Tuning an antibody against an RNA pseudouridine synthase

The target is an RNA pseudouridine synthase from an unclassified Pseudonocardia, or possibly one domain of it. The binder is an antibody Fv, made of a heavy and a light variable domain.

Target sequence: MGDVATDSDLAEGEVPTLWDRMHAAGLSAERIAVHAEANAIALDGELVRDLDRPAPPVTRWHFVGR

Starting design: VH: DVHLQESGPGLVKPSQSLSLTCYVTGYSITYDEDDTWIRQFPGNKLEWMGYITRSGGTSYNPSLKNRISITRDTSKNQFFLKLNSVTAEDTASYYCAALFVEEEVLQYYWGQGTTLTVSS VL: QIVLTQSPAIMSASPGEKVTLTCSASSTIKDGSVYWYQQKPGSSPKLWIYSTSKLASGVPARFSGSGSGTSYSLTISSLEAEDGASYFCHQDSDPPQTFGGGTKLEIK

In silico complex, binder last:
Amino acid sequence: MGDVATDSDLAEGEVPTLWDRMHAAGLSAERIAVHAEANAIALDGELVRDLDRPAPPVTRWHFVGR
Amino acid sequence: DVHLQESGPGLVKPSQSLSLTCYVTGYSITYDEDDTWIRQFPGNKLEWMGYITRSGGTSYNPSLKNRISITRDTSKNQFFLKLNSVTAEDTASYYCAALFVEEEVLQYYWGQGTTLTVSS
Amino acid sequence: QIVLTQSPAIMSASPGEKVTLTCSASSTIKDGSVYWYQQKPGSSPKLWIYSTSKLASGVPARFSGSGSGTSYSLTISSLEAEDGASYFCHQDSDPPQTFGGGTKLEIK
Repeated sequence: MGDVATDSDLAEGEVPTLWDRMHAAGLSAERIAVHAEANAIALDGELVRDLDRPAPPVTRWHFVGR
Repeated sequence: DVHLQESGPGLVKPSQSLSLTCYVTGYSITYDEDDTWIRQFPGNKLEWMGYITRSGGTSYNPSLKNRISITRDTSKNQFFLKLNSVTAEDTASYYCAALFVEEEVLQYYWGQGTTLTVSS
Repeated sequence: QIVLTQSPAIMSASPGEKVTLTCSASSTIKDGSVYWYQQKPGSSPKLWIYSTSKLASGVPARFSGSGSGTSYSLTISSLEAEDGASYFCHQDSDPPQTFGGGTKLEIK
């Protein structure tokens, strides 16, 4: 079983991934990759490594930094 | 109000090092995704010089990588450019810039710029 | 590295006209990370359009951006006198980041 953008076993319709929301905010794929490699991305306060997970609009993402 | 202001010597002799400071007010640079230096040559051509990321990693234009160093000091709310071994070809206006995301919208603020002339 | 070419270097147009500025990339910009900046004389560049087509805060609705692959454009639907400026495109898809040479838009 691989990590696929739609691997929730059902059609997700219009729920964006975390990656989609970050890219829609204006970040390039290159910048997103940099922050992912730094383990610096949180969704609702939880550090997230899998950016293809669903991130419904009600959720909040942010960068964790030093 | 977000404000960035470059400060530097204005005039530098060939072979010396250039040091610039970006003074940031209106917010904390701990929120920046990256802090960037860009320069604009006579004739208006823009060149990305490099940046330092939130985590402290740097990325430099290959044309400059042996001469450039970017650092930051979050306690002073400042970030810095050092460019070694300057020549007349380094004469330009230098801009600092800060990129961050606010309310899921990219913000990319540029400083006012400072002119550096390299002349003997 | 990706070379961005903006042509023409200088363009003249009258208020009310539709104006399209172009930006051509030497290779595909895969994720649409193309940005536009407006620069007026004596001032620094200001972010105008990001992610190909999204307007920066405060940018008038008469501006739009479009493109994909190697071809990108900024369009002003009905030119205003205040739009006279130099416009630069910029890509952030493939390091090093690069800028186009700019188009100076002059108002007649």

Numbering is sequential along each chain. Antibody residues are always marked heavy or light, and all others belong to the target. Every structure and binding effect here is a computed estimate that only experiments could confirm.

The starting design sits across two helical stretches of the target, the loop between them and a nearby strand. Acidic side chains meet the target's arginines: heavy Asp34 and light Asp92 form salt bridges with Arg31, and heavy Glu104 pairs with Arg21. Heavy Val101 rests against Leu27 and Trp61, heavy Arg54 lies along Phe63 and Gly65, and the light chain follows the segment from His23 to Arg31. This design is the first template, and a variant replaces the template only if its predicted binding is better.

1. Light K54Y replaces a CDR-L2 lysine that hydrogen bonds to the backbone of Ala24. Predicted binding is reduced. The tyrosine finds no lasting contact, and a new hydrogen bond from heavy Glu104 to the Trp61 backbone does not compensate. A flexible lysine can probably reach the Ala24 backbone where a rigid ring cannot.

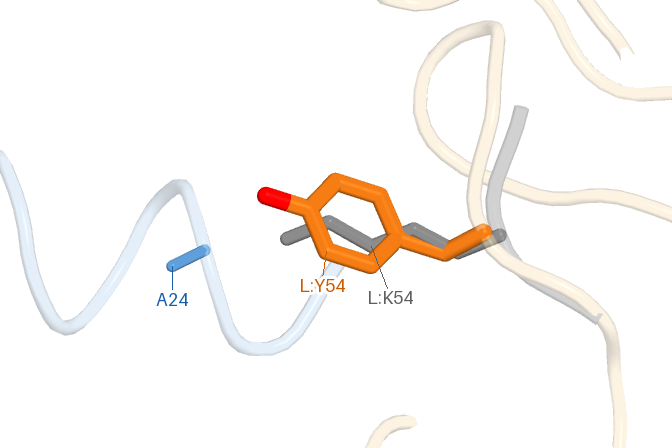
Light K54Y beside Ala24, with the old side chain in gray, the new one in orange and the target in blue. Only one of the repeated predictions is pictured each time, with dashes for its possible hydrogen bonds; the text goes by what most predictions agree on, which may be fewer bonds.

2. Light S93D puts an acid in CDR-L3, where the serine only grazes Glu30. This variant is less likely to bind, by the model. The aspartate makes no stable contact, and nearby light residues lose interactions with Ser28 and Ala29. Repulsion from Glu30 may be unsettling this patch.

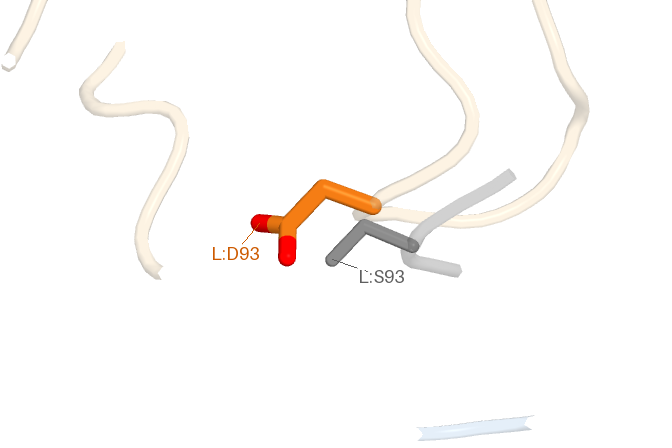
Light S93D, with no target residue near enough to draw.

3. Heavy G57V adds a side chain at a CDR-H2 position that has no regular contact with the target. The substitution is expected to enhance affinity, and it enters the template. The valine settles against Val34, heavy Thr53 meets His35, and heavy Arg54 gains a hydrogen bond to the Phe63 backbone. Covering a hydrophobic spot on the helix likely helps seat the whole loop.

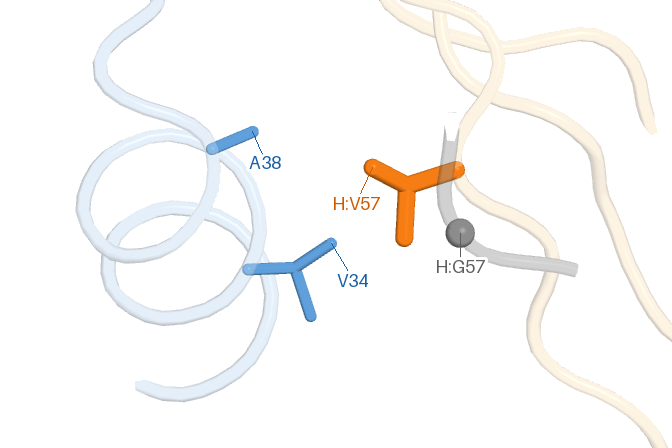
Heavy G57V with Val34 and Ala38.

4. Heavy S55R, heavy Y108M and light Y50K come together. The serine skims Ala38, Ala40 and Val64 through Arg66, the heavy tyrosine brushes Arg31, and the light tyrosine rests on Gly26. Predicted binding falls. Heavy Arg55 hydrogen bonds to the Ala38 backbone but lies close to Arg66, heavy Met108 has no partner, and light Lys50 stays on Gly26. Charge repulsion and lost packing at Arg31, Val34 and His35 are plausible causes, though the substitutions cannot be judged separately.

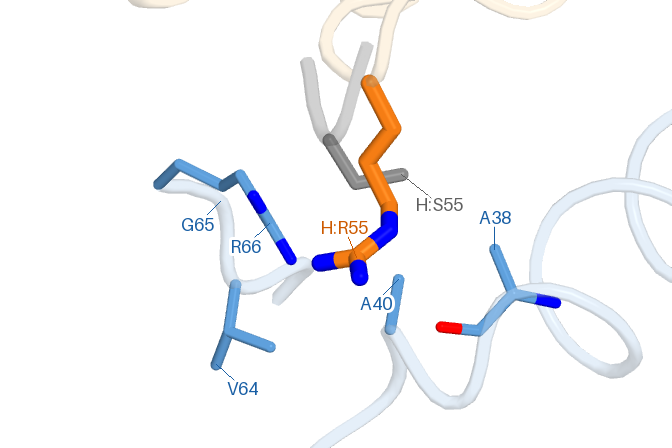
Heavy S55R among Ala38, Ala40, Val64, Gly65 and Arg66.

5. This variant combines heavy E33K with light D31E, S51N and S93T. Heavy Glu33 contacts His35 and Phe63, light Asp31 holds His23 and Ala29, and both serines sit at the fringe of the interface. The set is expected to reduce affinity. The antibody shifts, heavy Lys33 loses touch with the target, and the new light residues make only glancing contact. Heavy Arg54 also lets go of Phe63, which suggests that both chains have loosened.

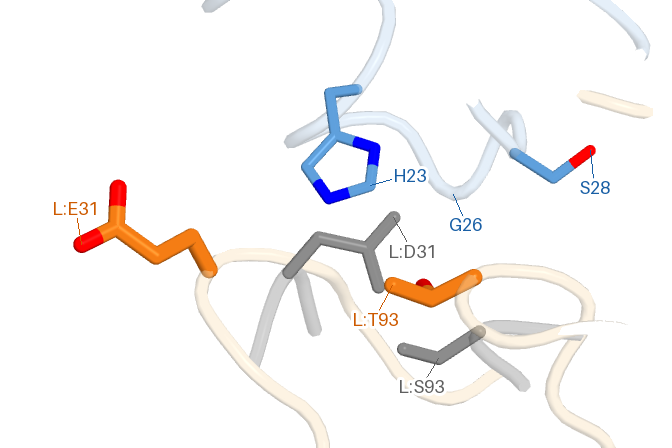
Light D31E and S93T near His23, Gly26 and Ser28, with the old binder laid onto the new pose.

6. Heavy R54W replaces the arginine that hydrogen bonds to the Phe63 backbone and lies along Phe63, Val64 and Gly65. By the model, binding becomes less likely. The tryptophan hydrogen bonds to His35 and leans on Ala38, Ala40 and Arg66, while the pose moves and heavy Thr53 and heavy Val57 lose their packing. In this template, the ring seems to gain its contacts at its neighbours' expense.

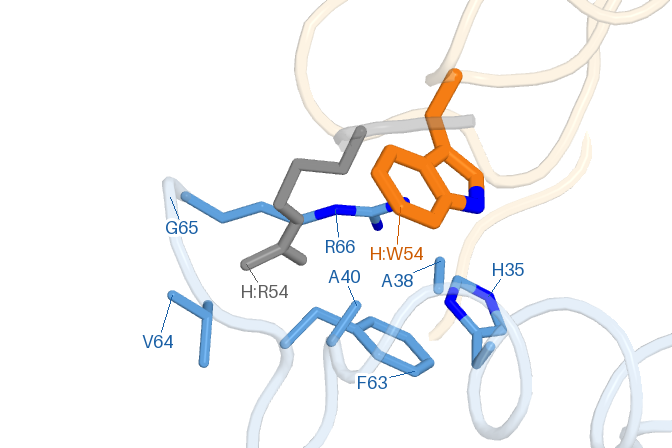
Heavy R54W with His35, Ala38, Ala40 and Phe63 through Arg66.

7. Heavy V105S swaps a CDR-H3 valine that just reaches Ala25 for a small polar residue. Predicted binding is essentially unchanged, so the template keeps valine. Serine touches Ala25 just as lightly, suggesting that this side chain contributes little.

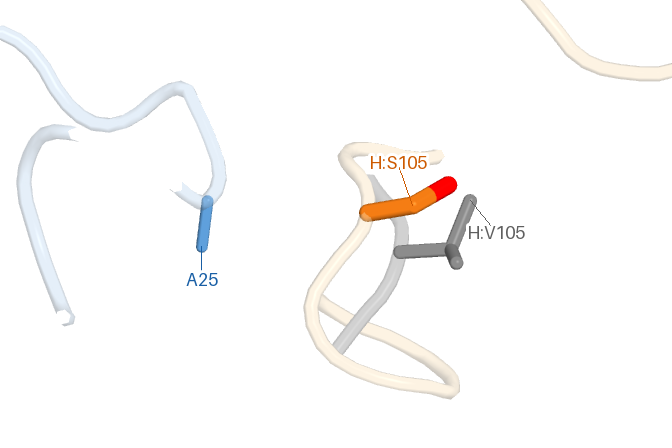
Heavy V105S next to Ala25.

8. Heavy S55A and Q107F are joined by light G32D and Q97E. Heavy Ser55 skims the region around Ala40 and Arg66, light Gln97 brushes Arg31, and the other two have no settled contact. Predicted binding is improved, and all four carry forward. Light Glu97 forms a salt bridge with Arg31, heavy Ala55 remains peripheral, and heavy Phe107 and light Asp32 stay unengaged. The salt bridge may outweigh the hydrogen bonds lost at the Ala25 and Gly26 backbone, but no variant isolates it.

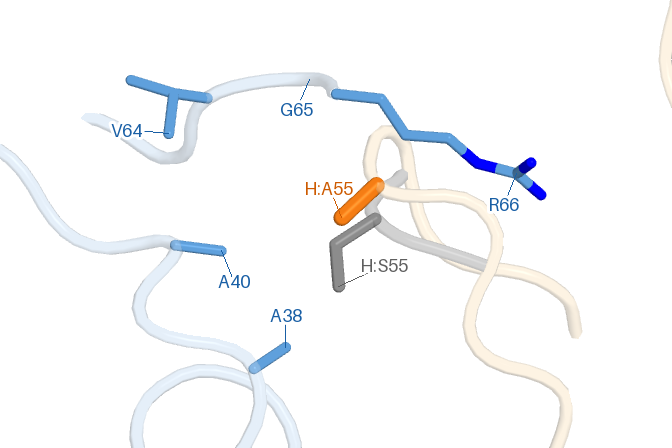
Heavy S55A among Ala38, Ala40, Val64, Gly65 and Arg66.

9. Next come heavy R54Y, heavy S59V and light D94S. The arginine hydrogen bonds to the Phe63 backbone and covers Val64 and Gly65, while the other two make no consistent contact. The model finds this variant more likely to bind, and it becomes the template. Heavy Tyr54 still covers Val64 and Gly65, heavy Val59 reaches Val34, and light Ser94 remains free. Hydrophobic contact at Val34 could explain the gain, as could removing a positive charge near Arg66.

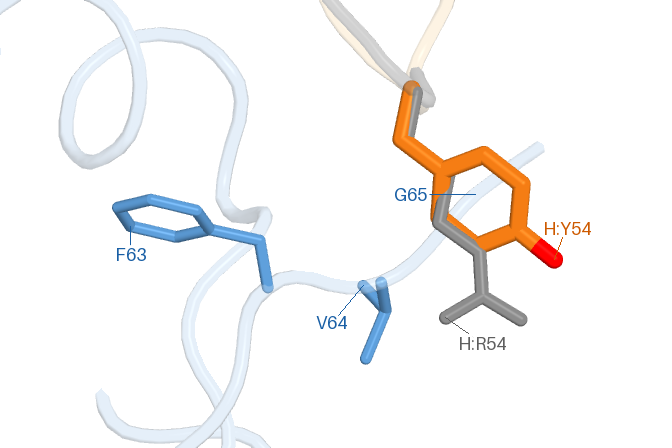
Heavy R54Y against Phe63, Val64 and Gly65.

10. Heavy Y54W enlarges the ring lying on Val64 and Gly65. Expected affinity stays about level, and tyrosine is retained. Tryptophan covers the same residues, so its extra bulk appears to add nothing. It sits differently in variant 6, a hint that its effect depends on the surrounding residues.

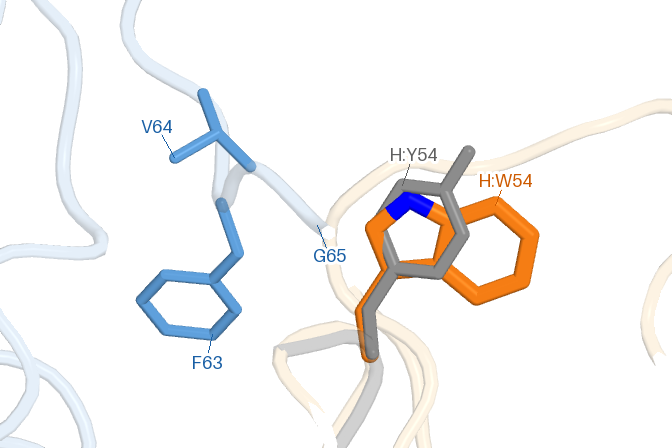
Heavy Y54W against Phe63, Val64 and Gly65.

11. Heavy T53H and E104W accompany light K54F and P95Y. Heavy Thr53 touches His35, heavy Glu104 bonds with Arg21 and Trp61, light Lys54 bonds to the Ala24 backbone, and light Pro95 rests on Glu30. Predicted binding is sharply reduced. Each new ring finds a partner: heavy His53 hydrogen bonds to His35, heavy Trp104 meets Trp61, light Phe54 reaches Ala5 and light Tyr95 lies on Glu30. These contacts probably cannot replace the lost polar links to Arg21, Trp61 and Ala24.

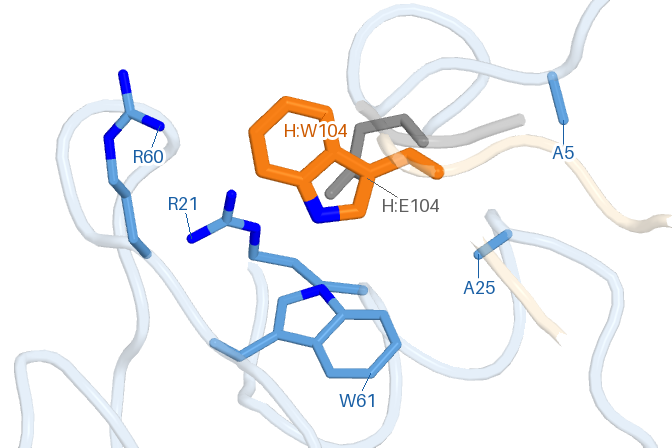
Heavy E104W with Ala5, Arg21, Ala25, Arg60 and Trp61.

12. Heavy V105I is combined with light D31S, Y50V and E97W. In the template, heavy Val105 grazes Ala25, light Asp31 contacts His23, Ser28 and Ala29, light Tyr50 covers Gly26, and light Glu97 pairs with Arg31. The variant is far less likely to bind, by the model. In a shifted pose, heavy Ile105 and light Ser31 are disengaged, light Val50 keeps Gly26, and light Trp97 hydrogen bonds to Glu30. Trading the Arg31 salt bridge for a bulky ring is a likely contributor.

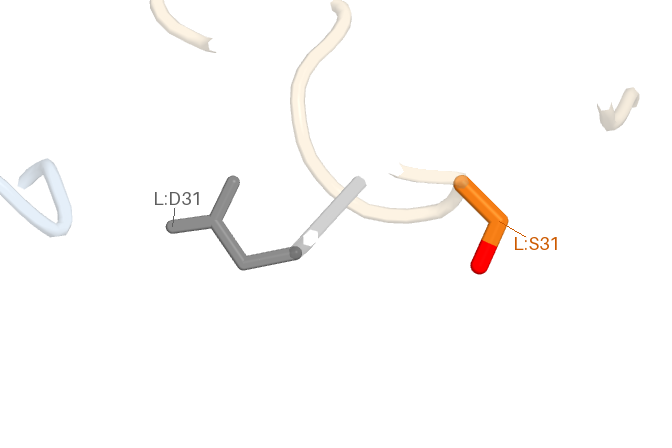
Light D31S, with the old binder laid onto the new pose and no target residue near enough to draw.

13. Heavy Y54D, E104A and L106G arrive with light D31E. The old heavy residues engage Val64 and Gly65, Arg21 and Trp61, and Gly26, respectively, while light Asp31 sits by His23, Ser28 and Ala29. Together they are expected to reduce affinity greatly. The antibody moves, heavy Asp54 keeps only Gly65, and heavy Ala104 and heavy Gly106 scarcely reach the target, although light Glu31 extends to Trp19. Smaller heavy side chains presumably cost too much, including the Arg21 salt bridge again.

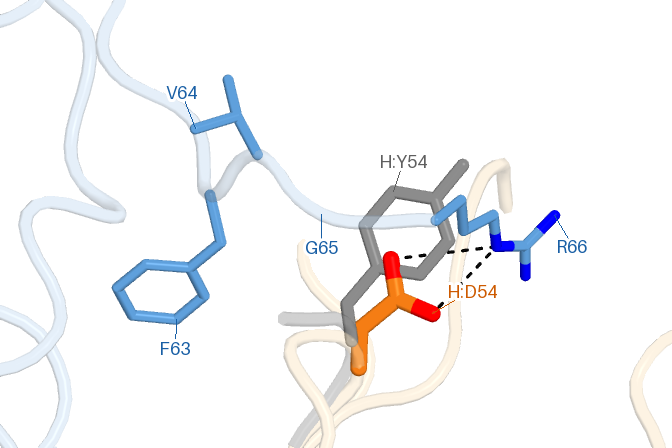
Heavy Y54D beside Phe63, Val64, Gly65 and Arg66.

14. Light D31Q alone replaces the aspartate that lies against His23, Ser28 and Ala29 and hydrogen bonds to the Ala29 backbone. Predicted binding is about the same, and the template stands. Glutamine makes no lasting contact, but light Asp32 now hydrogen bonds to His23 and heavy Leu106 regains its backbone bond with Ala25. Other residues apparently compensate, so light Asp31 looks replaceable.

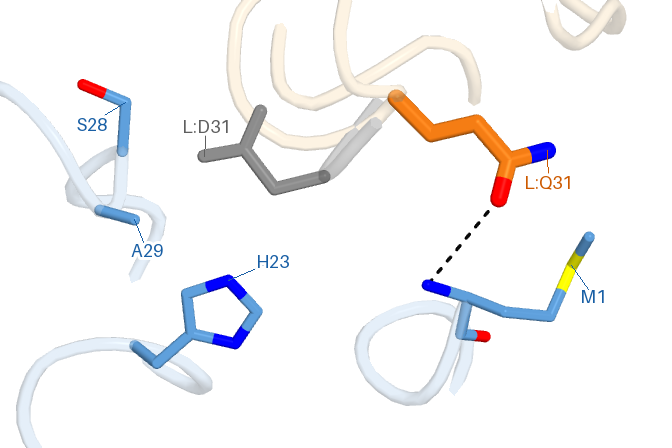
Light D31Q with Met1, His23, Ser28 and Ala29.

15. Heavy D34E, heavy L106T and light P95I alter an aspartate bonded to Arg31 and His35, a leucine on Gly26 and a proline on Glu30. Predicted binding drops steeply. Heavy Glu34 keeps the Arg31 salt bridge but not the His35 hydrogen bond, heavy Thr106 bonds to the Ala25 backbone, and light Ile95 stays on Glu30. Other heavy residues lose packing at Ala25, Arg31 and Phe63. The longer acid may disturb a close fit, though the contacts do not fully explain so large a loss.

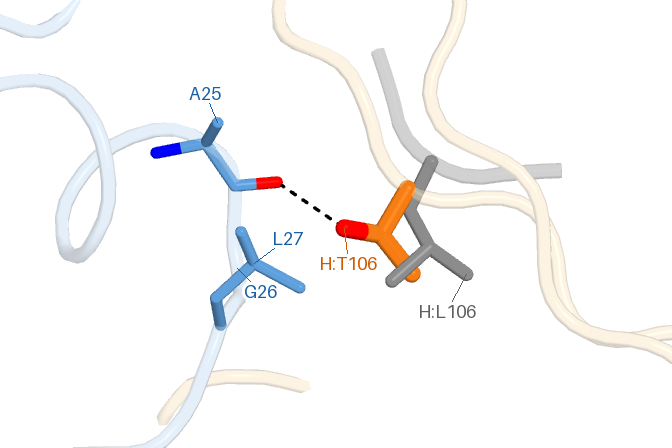
Heavy L106T with Ala25, Gly26 and Leu27.

16. Heavy V101T is tested with light D31E and Y50D. The valine nestles among Ala25, Leu27 and Trp61, the aspartate contacts His23, Ser28 and Ala29, and the tyrosine covers Gly26. The model rates binding as less likely. Heavy Thr101 keeps Leu27 and Trp61 but loses Ala25, light Glu31 lies on Trp19 and His23, and light Asp50 hardly reaches Gly26. More polar side chains may suit the nonpolar surface from Ala25 to Leu27 poorly.

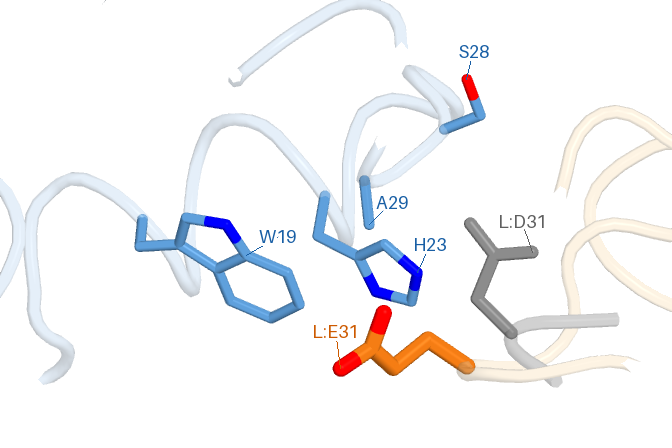
Light D31E with Trp19, His23, Ser28 and Ala29.

17. Heavy D32T changes a CDR-H1 aspartate that rests against Phe63 and hydrogen bonds to its backbone. This substitution is expected to reduce affinity. Threonine touches His62 instead and makes no such bond, which suggests that the hold on the strand's backbone matters.

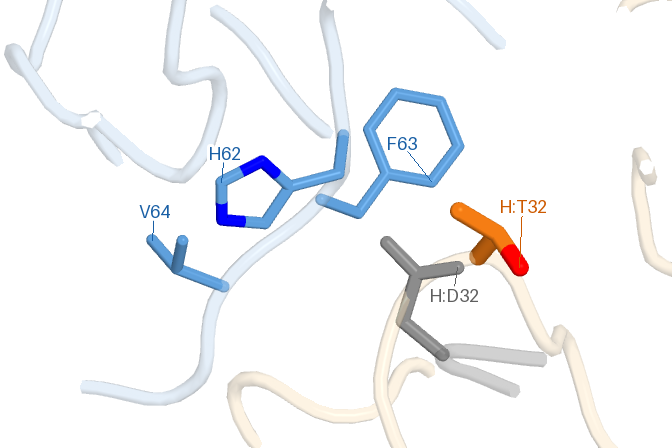
Heavy D32T beside His62, Phe63 and Val64.

The best design overall is variant 9, which carries heavy R54Y, S55A, G57V, S59V and Q107F with light G32D, D94S and Q97E. Its predicted binding is greatly improved over the start, and its interface is modelled with confidence.

Final design: VH: DVHLQESGPGLVKPSQSLSLTCYVTGYSITYDEDDTWIRQFPGNKLEWMGYITYAGVTVYNPSLKNRISITRDTSKNQFFLKLNSVTAEDTASYYCAALFVEEEVLFYYWGQGTTLTVSS VL: QIVLTQSPAIMSASPGEKVTLTCSASSTIKDDSVYWYQQKPGSSPKLWIYSTSKLASGVPARFSGSGSGTSYSLTISSLEAEDGASYFCHQDSSPPETFGGGTKLEIK

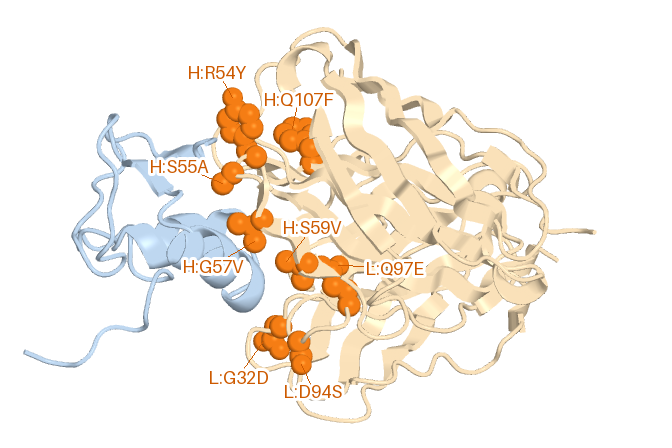
The final complex, with the target in pale blue, the antibody in pale orange and the side chains that differ from the start as orange spheres.

So what does this target want from a binder? The predictions favor acids facing its helical arginines: heavy Asp34, light Asp92 and light Glu97 around Arg31, and heavy Glu104 at Arg21. They also favor nonpolar cover from heavy Val101, heavy Leu106 and light Tyr50 over Ala25 to Leu27. Both lessons rest on modelled contacts and combined substitutions, so each residue's share is uncertain.

Single substitutions give firmer support for the backbone hydrogen bonds from light Lys54 to Ala24 and from heavy Asp32 to Phe63. They also support a small hydrophobic side chain against Val34, supplied first by heavy Val57 and in the final design by heavy Val59. In that final setting, either tyrosine or tryptophan at heavy position 54 can cover Val64 and Gly65. Serine at heavy position 105 and glutamine at light position 31 are each tolerated where tested.

The predictions argue against placing like charges near Glu30 or Arg66, trading salt bridges for large rings, and trimming several contacting side chains at once. They favor keeping the polar anchors in place and adding compact hydrophobic contact beside them.